# Side-chain requirements for a nanobody against a mycobacterial oxidoreductase domain

A protein surface that mixes small hydrophobic side chains, exposed backbone and scattered charges sets a binder two competing tasks. It must cover the nonpolar patches, and it must compensate the polar groups that lose their water in the process. The site considered here, on an oxidoreductase molybdopterin-binding domain-containing protein from Mycobacteriaceae, posed this problem to a nanobody (VHH). All structures and effects on binding were predicted by computation, and none was measured experimentally.

Target sequence: MRYSAAHASAVLLFSVGLAAGGGCAGHHNDYLVVRQDSRTLTSFTLRQLQDLPQVEIVTPQSRGAVRQKGPTVHSILDAAGAIDVRSVRIEGRDPAQTFVAAELTDELILNVTKRKTLKLVGTKLDVGRWVRDVTSLVVNP

Starting nanobody: QGQLVESGGGLVQPGGSLRLSCADAGDTFRFALLAWYRQAPGKERELVARISALGFTDYADFVKGRFTISRDNAKSTLYLQMNSLKPEDTAMYYCARRSFDESRGEYVWYWGQGTRVTVSA

A model of the two together, with the target as the first chain:
């Protein structure tokens, strides 16, 4: 199915030497990129992710924080305007993890850590499937 | 939640303009993917435009810059500004909201009752 996109996607890099210095991965404006059909749908700032509905989950398998909070993966995809979602690949520092739509429950979230990074966690998700320093979601990879 | 109310339809001459509105007082409006669909007599319902919670828009090819979708999250209202209307734009226009349904494990669309747009001389 084809649609004409009529929005401006701006991936702006900040000027060298003017970065706030508190950013992760060298970019202080873009925390997360969402892609579909080999295109960037949108990118999110930290504030935009924090403006989404926040869900707190309990993760007893965690060696650190037992309670973790953040937007659900499905709410991020909704806000990005992803369509026909069958699966999503979540990419970061750890090996990428792929979830089918039925797995995108209210207990699968991107936690905003104390250090302002994004971590994929879930209440029943094996820790080996957690992803630190998440930078992108790829819809229907 | 659950109820979307369209307004602003009516009779207009070719080349004219209309502005459709869709009100939803639910607290999930602000975060939802929203859309306008239309259905002409004897045809299947088709996407006109959609807008994400962050304001990113997509339009069907037939729109060709004539329509503009927008949202006002403070008023929980979705809009469609329709300019340069043509007789082939005659249809019932539906507001739609998409949400993830936990019990079904999938995204589902919720629809309003529609507002009629008639473009004729």
């Amino acid at each position: 199915m084809r649609y004409s996109a009529a929005h401006a996607s701006a991936v702006l890099l900040f000027s060298v030497g003017l970065a706030a210095g508190g950013g992760c991965a060298g970019h202080h404006n873009d925390y997360l990129v969402v892609r579909q059909d080999s295109r960037t749908l949108t990118s999110f700032t930290l504030r935009q992710l924090q403006d989404l509905p926040q869900v707190e989950i309990v993760t007893p398998q965690s060696r650190g924080a037992v309670r973790q909070k953040g937007p659900t993966v499905h709410s991020i995809l909704d806000a990005a305007g992803a369509i026909d979602v069958r699966s999503v690949r979540i990419e970061g520092r750890d090996p990428a993890q792929t979830f089918v739509a039925a797995e995108l429950t209210d207990e699968l979230i991107l936690n905003v850590t104390k250090r302002k990074t994004l971590k994929l966690v879930g209440t029943k998700l094996d820790v080996g499937r957690w992803v630190r320093d998440v930078t992108s979601l790829v819809v229907n990879p | 939640q659950g109820q979307l109310v369209e307004s602003g339809g009516g009779l207009v001459q070719p080349g004219g303009s209309l502005r459709l509105s869709c009100a939803d007082a639910g607290d999930t409006f602000r975060f939802a993917l929203l859309a306008w669909y239309r259905q002409a007599p004897g045809k299947e319902r088709e996407l006109v435009a959609r807008i994400s919670a962050l304001g990113f828009t997509d339009y069907a090819d037939f729109v060709k810059g004539r329509f503009t979708i927008s949202r006002d999250n403070a008023k929980s209202t979705l809009y469609l500004q329709m300019n340069s209307l043509k007789p082939e734009d005659t249809a019932m226009y539906y507001c739609a909201r998409r949400s993830f349904d936990e019990s079904r494990g999938e995204y589902v669309w919720y629809w309003g009752q529609g507002t009629r747009v008639t473009v004729s001389a």

Residues were numbered sequentially along each chain, without an antibody numbering scheme. In the starting model, F31 of the binder's CDR1 loop lay against target L52 and P53, while CDR2 covered target T42, F44, A79 and I83. CDR3 reached target H74, D78, A82, V85 and the stretch from L104 to D106, and framework residue L47 met target Y3. Each variant was built on, and compared with, the best design so far, termed the template.

1. The replacement G105Y in CDR3 was disfavored by the calculation. The glycine had only grazed target A101 and A102, and with tyrosine the nanobody could not be placed reliably. Glycine fits tight spaces and permits unusual backbone angles, so an aromatic ring may have crowded the site or distorted the loop. The starting design remained the template.

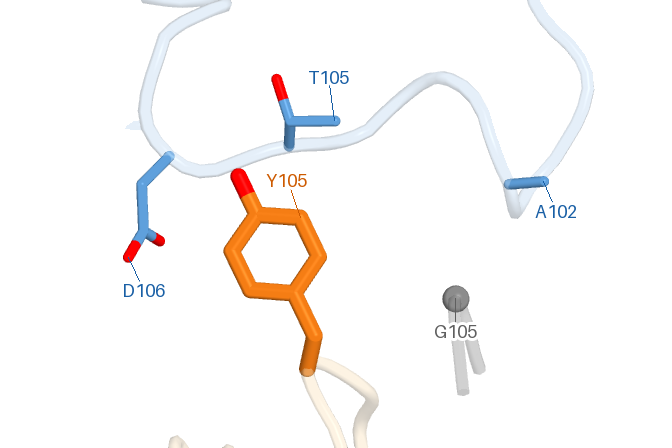
G105Y near target A102, T105 and D106, with the variant laid onto the earlier pose and the old side chain in gray, the new in orange and target residues in blue. In every panel, a dashed line is a polar contact in that particular model; the description keeps to bonds found in a majority of the models.

2. With F56I in CDR2, the nanobody was predicted to bind more tightly. The phenylalanine had rested against target T42; isoleucine kept that contact and also reached target A80. A compact, branched side chain plausibly fitted these small residues better than a flat ring. This variant became the template.

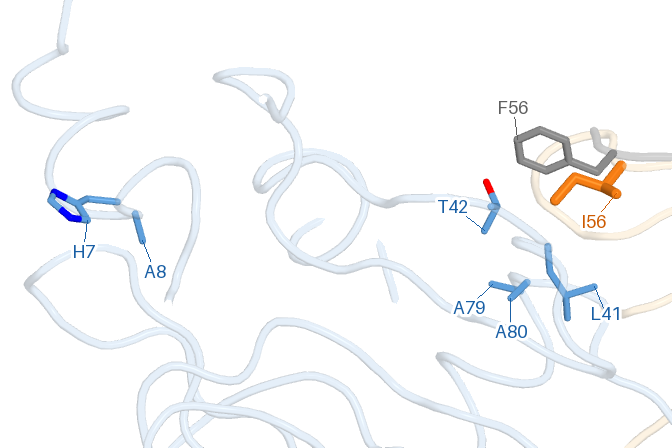
F56I with target H7, A8, L41, T42, A79 and A80.

3. S52N in CDR2 and F100Y in CDR3, made together, were favored by the calculation. Binder S52 had touched target A79 and hydrogen-bonded to its backbone, whereas the longer asparagine bonded to the backbone of target A80. Tyrosine preserved the ring's contacts with target H74 and L104 and added a hydrogen bond to the backbone of target A101. As the pose shifted, binder A53 gained a main-chain hydrogen bond with target A79, while binder L54 and I56 lost contact with target A79 and T42, respectively. Better pairing with the target backbone may explain the gain, but neither replacement could be credited alone. Both were carried forward.

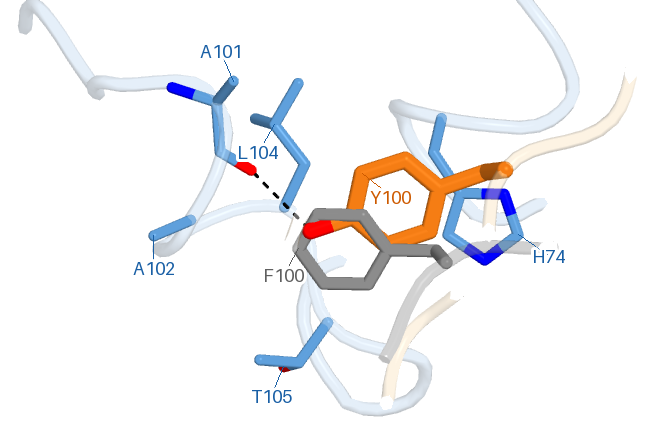
F100Y with target H74, A101, A102, L104 and T105.

4. F31R in CDR1 gave a variant predicted to bind far more weakly. Phenylalanine had covered target L52 and P53, and no dependable model of the complex emerged with arginine. Leucine and proline offer a nonpolar face suited to a ring, and probably gave little compensation for burying a charge. The template kept F31.

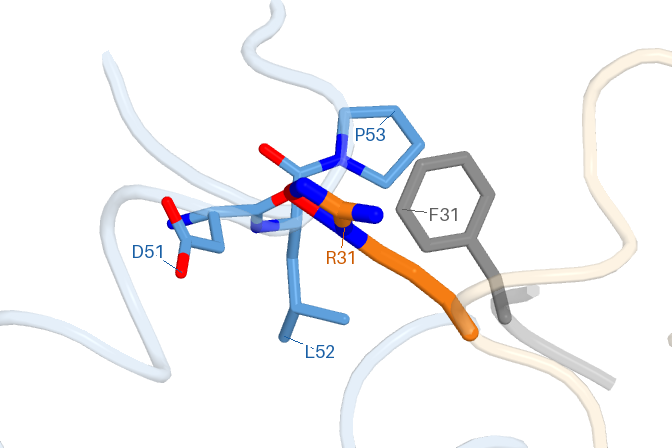
F31R with target D51, L52 and P53.

5. D58E, which lengthened an acidic CDR2 side chain by one methylene group, was favored by the calculation. Aspartate had made only marginal contact with target L13 and F14. In a shifted pose, glutamate formed a salt bridge with target R39. Since the charge was unchanged, the benefit most likely came from the added reach. E58 entered the template.

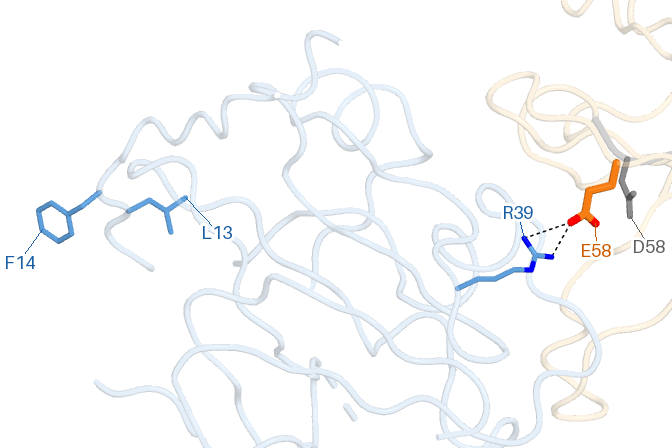
D58E with target L13, F14 and R39.

6. Y100L in CDR3 was strongly disfavored. The tyrosine had lain against target H74, A101 and L104 and hydrogen-bonded to the A101 backbone; the leucine variant had no well-defined binding mode. Leucine is hydrophobic but lacks both the broad ring and the hydroxyl, which suggested that nonpolar character alone was insufficient here. Y100 was retained.

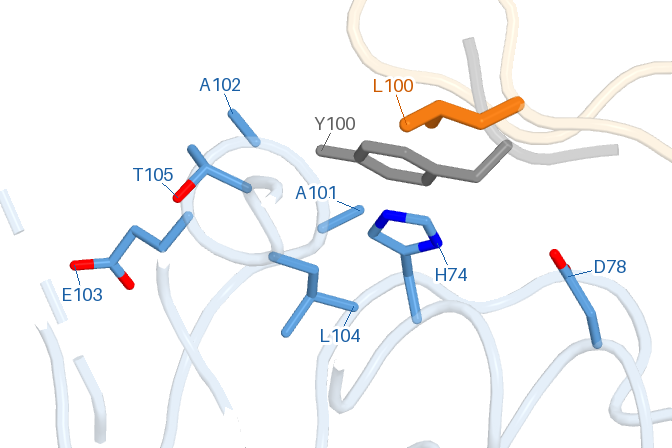
Y100L, with the variant laid onto the earlier pose, beside target H74, D78, A101, A102, E103, L104 and T105.

7. The variant carrying R98N in CDR3 was predicted to bind more tightly. In the template, the arginine had hydrogen-bonded to the backbone of target A82, but no longer showed its original salt bridge with target D78. Asparagine merely brushed target A82 and I83, yet the pose shifted and binder Y107 gained a hydrogen bond to target D78. The benefit may therefore have been indirect, with the shorter side chain letting the loop settle differently. The replacement was kept.

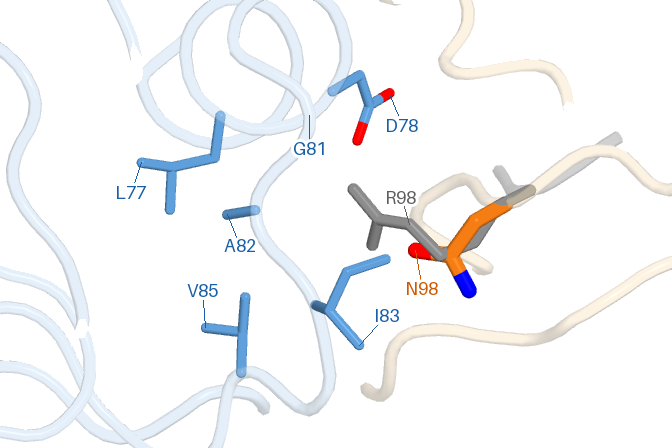
R98N with target L77, D78, G81, A82, I83 and V85.

8. Combining N52L in CDR2 with Y107M in CDR3 led to much weaker predicted binding. Binder N52 had contacted target A80 and bonded to its backbone, while binder Y107 had leaned on target V85 and hydrogen-bonded to target D78 and the H74 backbone. The variant could not be positioned with confidence. Neither nonpolar side chain could reproduce those hydrogen bonds, a plausible cause of the loss, although the share of each was unresolved. Neither replacement was adopted.

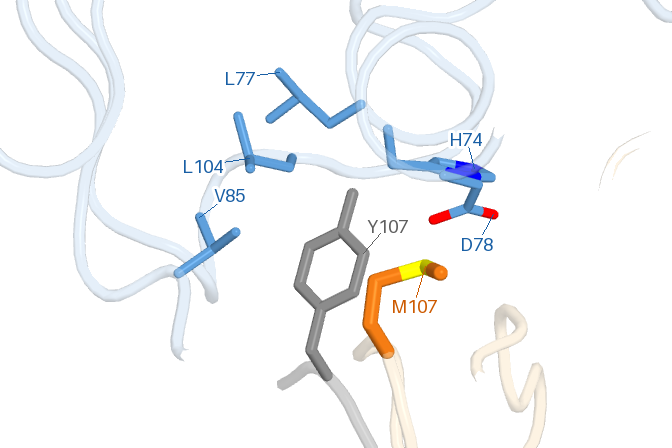
Y107M, with the variant laid onto the earlier pose, beside target H74, L77, D78, V85 and L104.

9. E102R in CDR3 left predicted binding essentially unchanged. Glutamate had contacted target T105 and D106 and bonded to the D106 backbone, at the price of bringing two negative charges together. In a shifted pose, arginine lay against target D106 and formed a salt bridge with it. The better charge pairing may have been offset by the loss of the backbone bond and the T105 contact. The template stayed as it was.

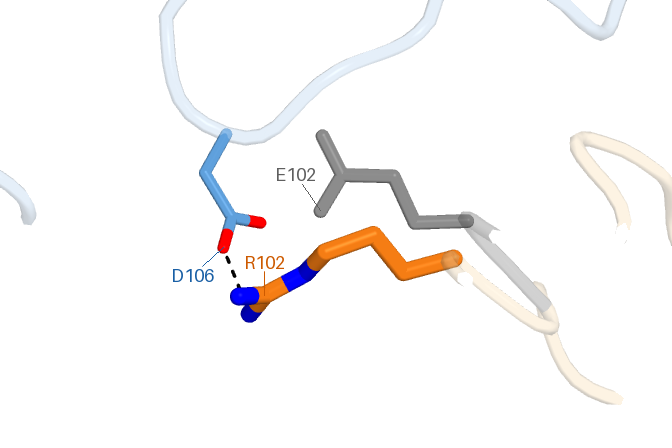
E102R beside target D106, with the old binder laid onto the new pose.

10. L33I, an exchange of isomers in CDR1, was heavily disfavored by the calculation. Leucine had contacted target G81 and I83, whereas isoleucine reached only G81, and binder N98 took up contact with target I83. This modest rearrangement did not readily explain so large a penalty. Isoleucine branches next to the backbone and may have fitted poorly at the base of the loop. L33 remained in place.

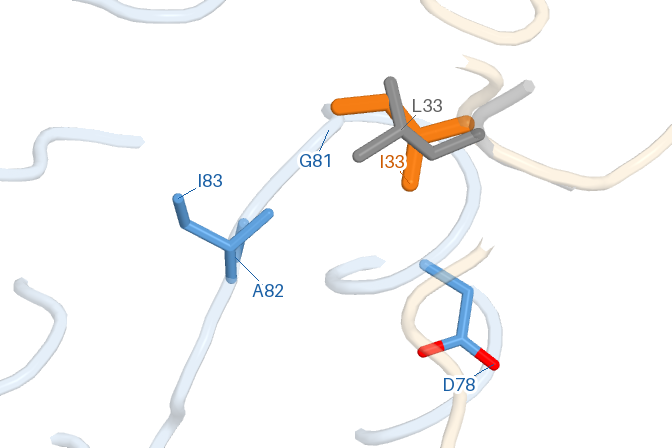
L33I with target D78, G81, A82 and I83.

11. The CDR1 pair F31Y and L33H was neither favored nor disfavored. The pose shifted, but tyrosine covered target L52 and P53 as phenylalanine had. Histidine kept the contact with target G81 and gave up target I83, just as isoleucine had done. Unless the tyrosine masked a penalty, losing that contact was thus unlikely to be the whole explanation for variant 10. The pair was not carried forward.

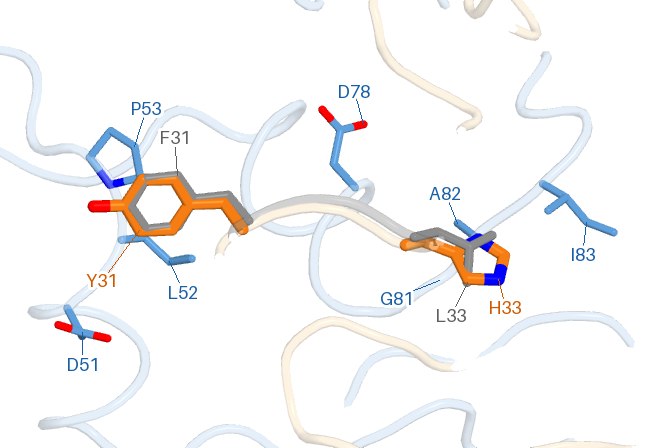
F31Y and L33H with target D51, L52, P53, D78, G81, A82 and I83.

12. With N52T in CDR2 and S99R in CDR3, the nanobody was predicted to bind far more weakly. Threonine lost the asparagine's hydrogen bond to the backbone of target A80 and only skimmed target A79, A80 and G81. Binder position 99 stayed at the edge of target D78 with either side chain. Elsewhere, binder A53 lost its main-chain bond with target A79, I56 its regained contact with target T42, and E58 its salt bridge with target R39, although binder Y100 gained a bond to the backbone of target A102. The clustering of losses suggested a loosened CDR2, but a contribution from S99R could not be excluded. Both replacements were discarded.

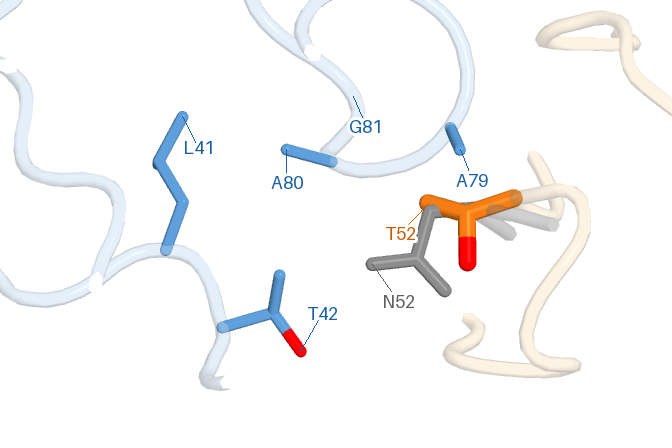
N52T with target L41, T42, A79, A80 and G81.

13. T28L in CDR1 made no appreciable difference to the prediction. Threonine had no persistent contact with the target, and leucine made only a glancing one with target P53. The position apparently lay too near the rim for extra hydrophobic surface to be usefully buried, and the template kept T28.

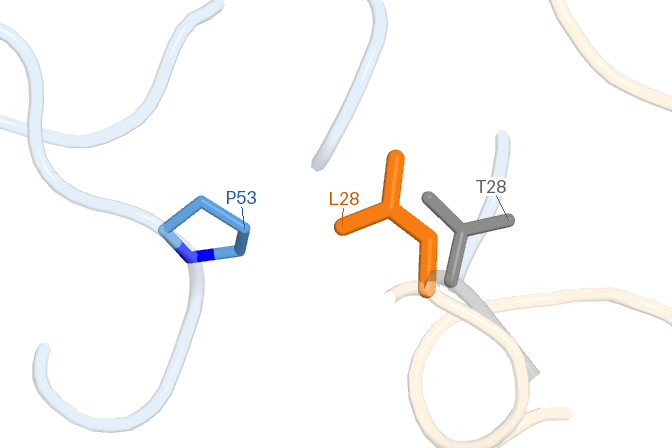
T28L beside target P53, with the old binder laid onto the new pose.

14. F31Y together with L34T, both in CDR1, was predicted to bind about as well as the template. Tyrosine again preserved the contacts with target L52 and P53, and neither residue at binder position 34 consistently met the target. Alongside variants 4 and 11, this suggested that position 31 accepted either aromatic ring, with no evident benefit from the hydroxyl. The template was unchanged.

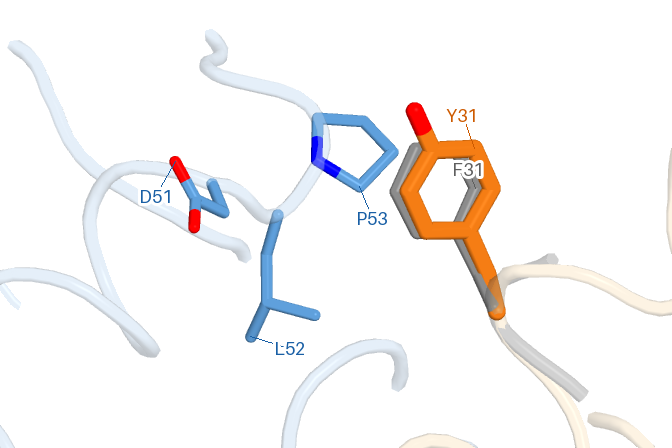
F31Y beside target D51, L52 and P53, with the old binder laid onto the new pose.

15. E102R combined with Y107S in CDR3 was favored by the calculation. Arginine again traded the glutamate's backbone bond and like-charge contact for a salt bridge with target D106. Serine surrendered the tyrosine's hydrogen bonds to target H74 and D78, and lay only loosely near target I83, D84 and V85. In the shifted pose, binder N98 settled against target I83, while binder Y100 gained a hydrogen bond to the backbone of target L104 and lost its packing against target A101. Because E102R alone had been neutral on the same template, the gain appeared to require Y107S, either by itself or in concert with the arginine. The smaller residue may have given the loop room to reseat. This variant became the template.

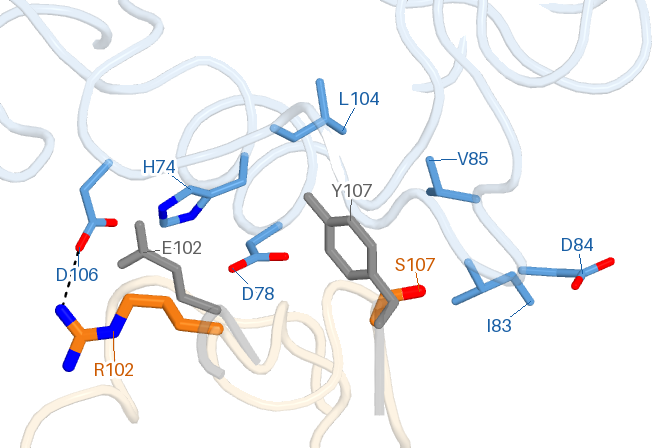
Y107S and E102R with target H74, D78, I83, D84, V85, L104 and D106.

16. N98I in CDR3 weakened predicted binding sharply. Asparagine had rested against target I83, but isoleucine made only faint contact with target D78, A82 and I83. The pose moved, and binder Y100 lost its packing against target L104 and its hydrogen bonds to the backbone of target A101 and L104. As in variant 7, position 98 seemed to act through the placement of the rest of CDR3. N98 was retained.

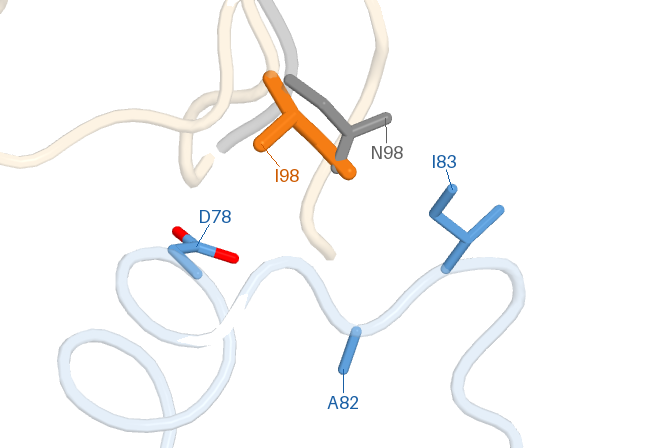
N98I beside target D78, A82 and I83, with the old binder laid onto the new pose.

The best design overall was variant 15, which carried S52N, F56I, D58E, R98N, F100Y, E102R and Y107S. It was predicted to bind far more tightly than the starting nanobody, and its interface was modelled with confidence.

Final nanobody: QGQLVESGGGLVQPGGSLRLSCADAGDTFRFALLAWYRQAPGKERELVARINALGITEYADFVKGRFTISRDNAKSTLYLQMNSLKPEDTAMYYCARNSYDRSRGESVWYWGQGTRVTVSA

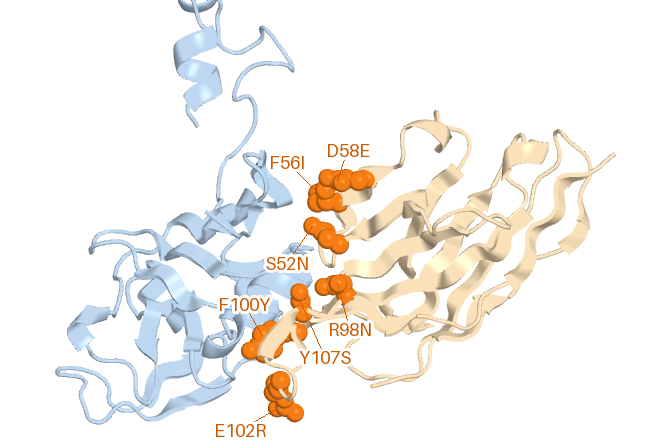
The whole final complex, with the target in pale blue, the binder in pale orange and the side chains that differ from the start as orange spheres.

Taken together, the predictions favored a binder with two aromatic anchors: phenylalanine or tyrosine at position 31 over target L52 and P53, and tyrosine at position 100 against target H74 and L104. Around these lay hydrogen bonds to the target backbone, from binder N52 to A80, from Y100 to A101 and L104, and from the main chain of binder F31 and A53 to A79 and of G105 to A102. Long, complementary charges completed the interface, with glutamate at binder position 58 facing target R39 and arginine at 102 facing target D106, the latter favored only alongside serine at 107. The calculations also preferred isoleucine to phenylalanine at binder position 56, and asparagine to arginine or isoleucine at 98. They argued against arginine at 31, isoleucine at 33, leucine at 100 and tyrosine in place of G105. Replacing binder N52 with leucine or threonine also appeared best avoided, although each was tested only together with a second replacement.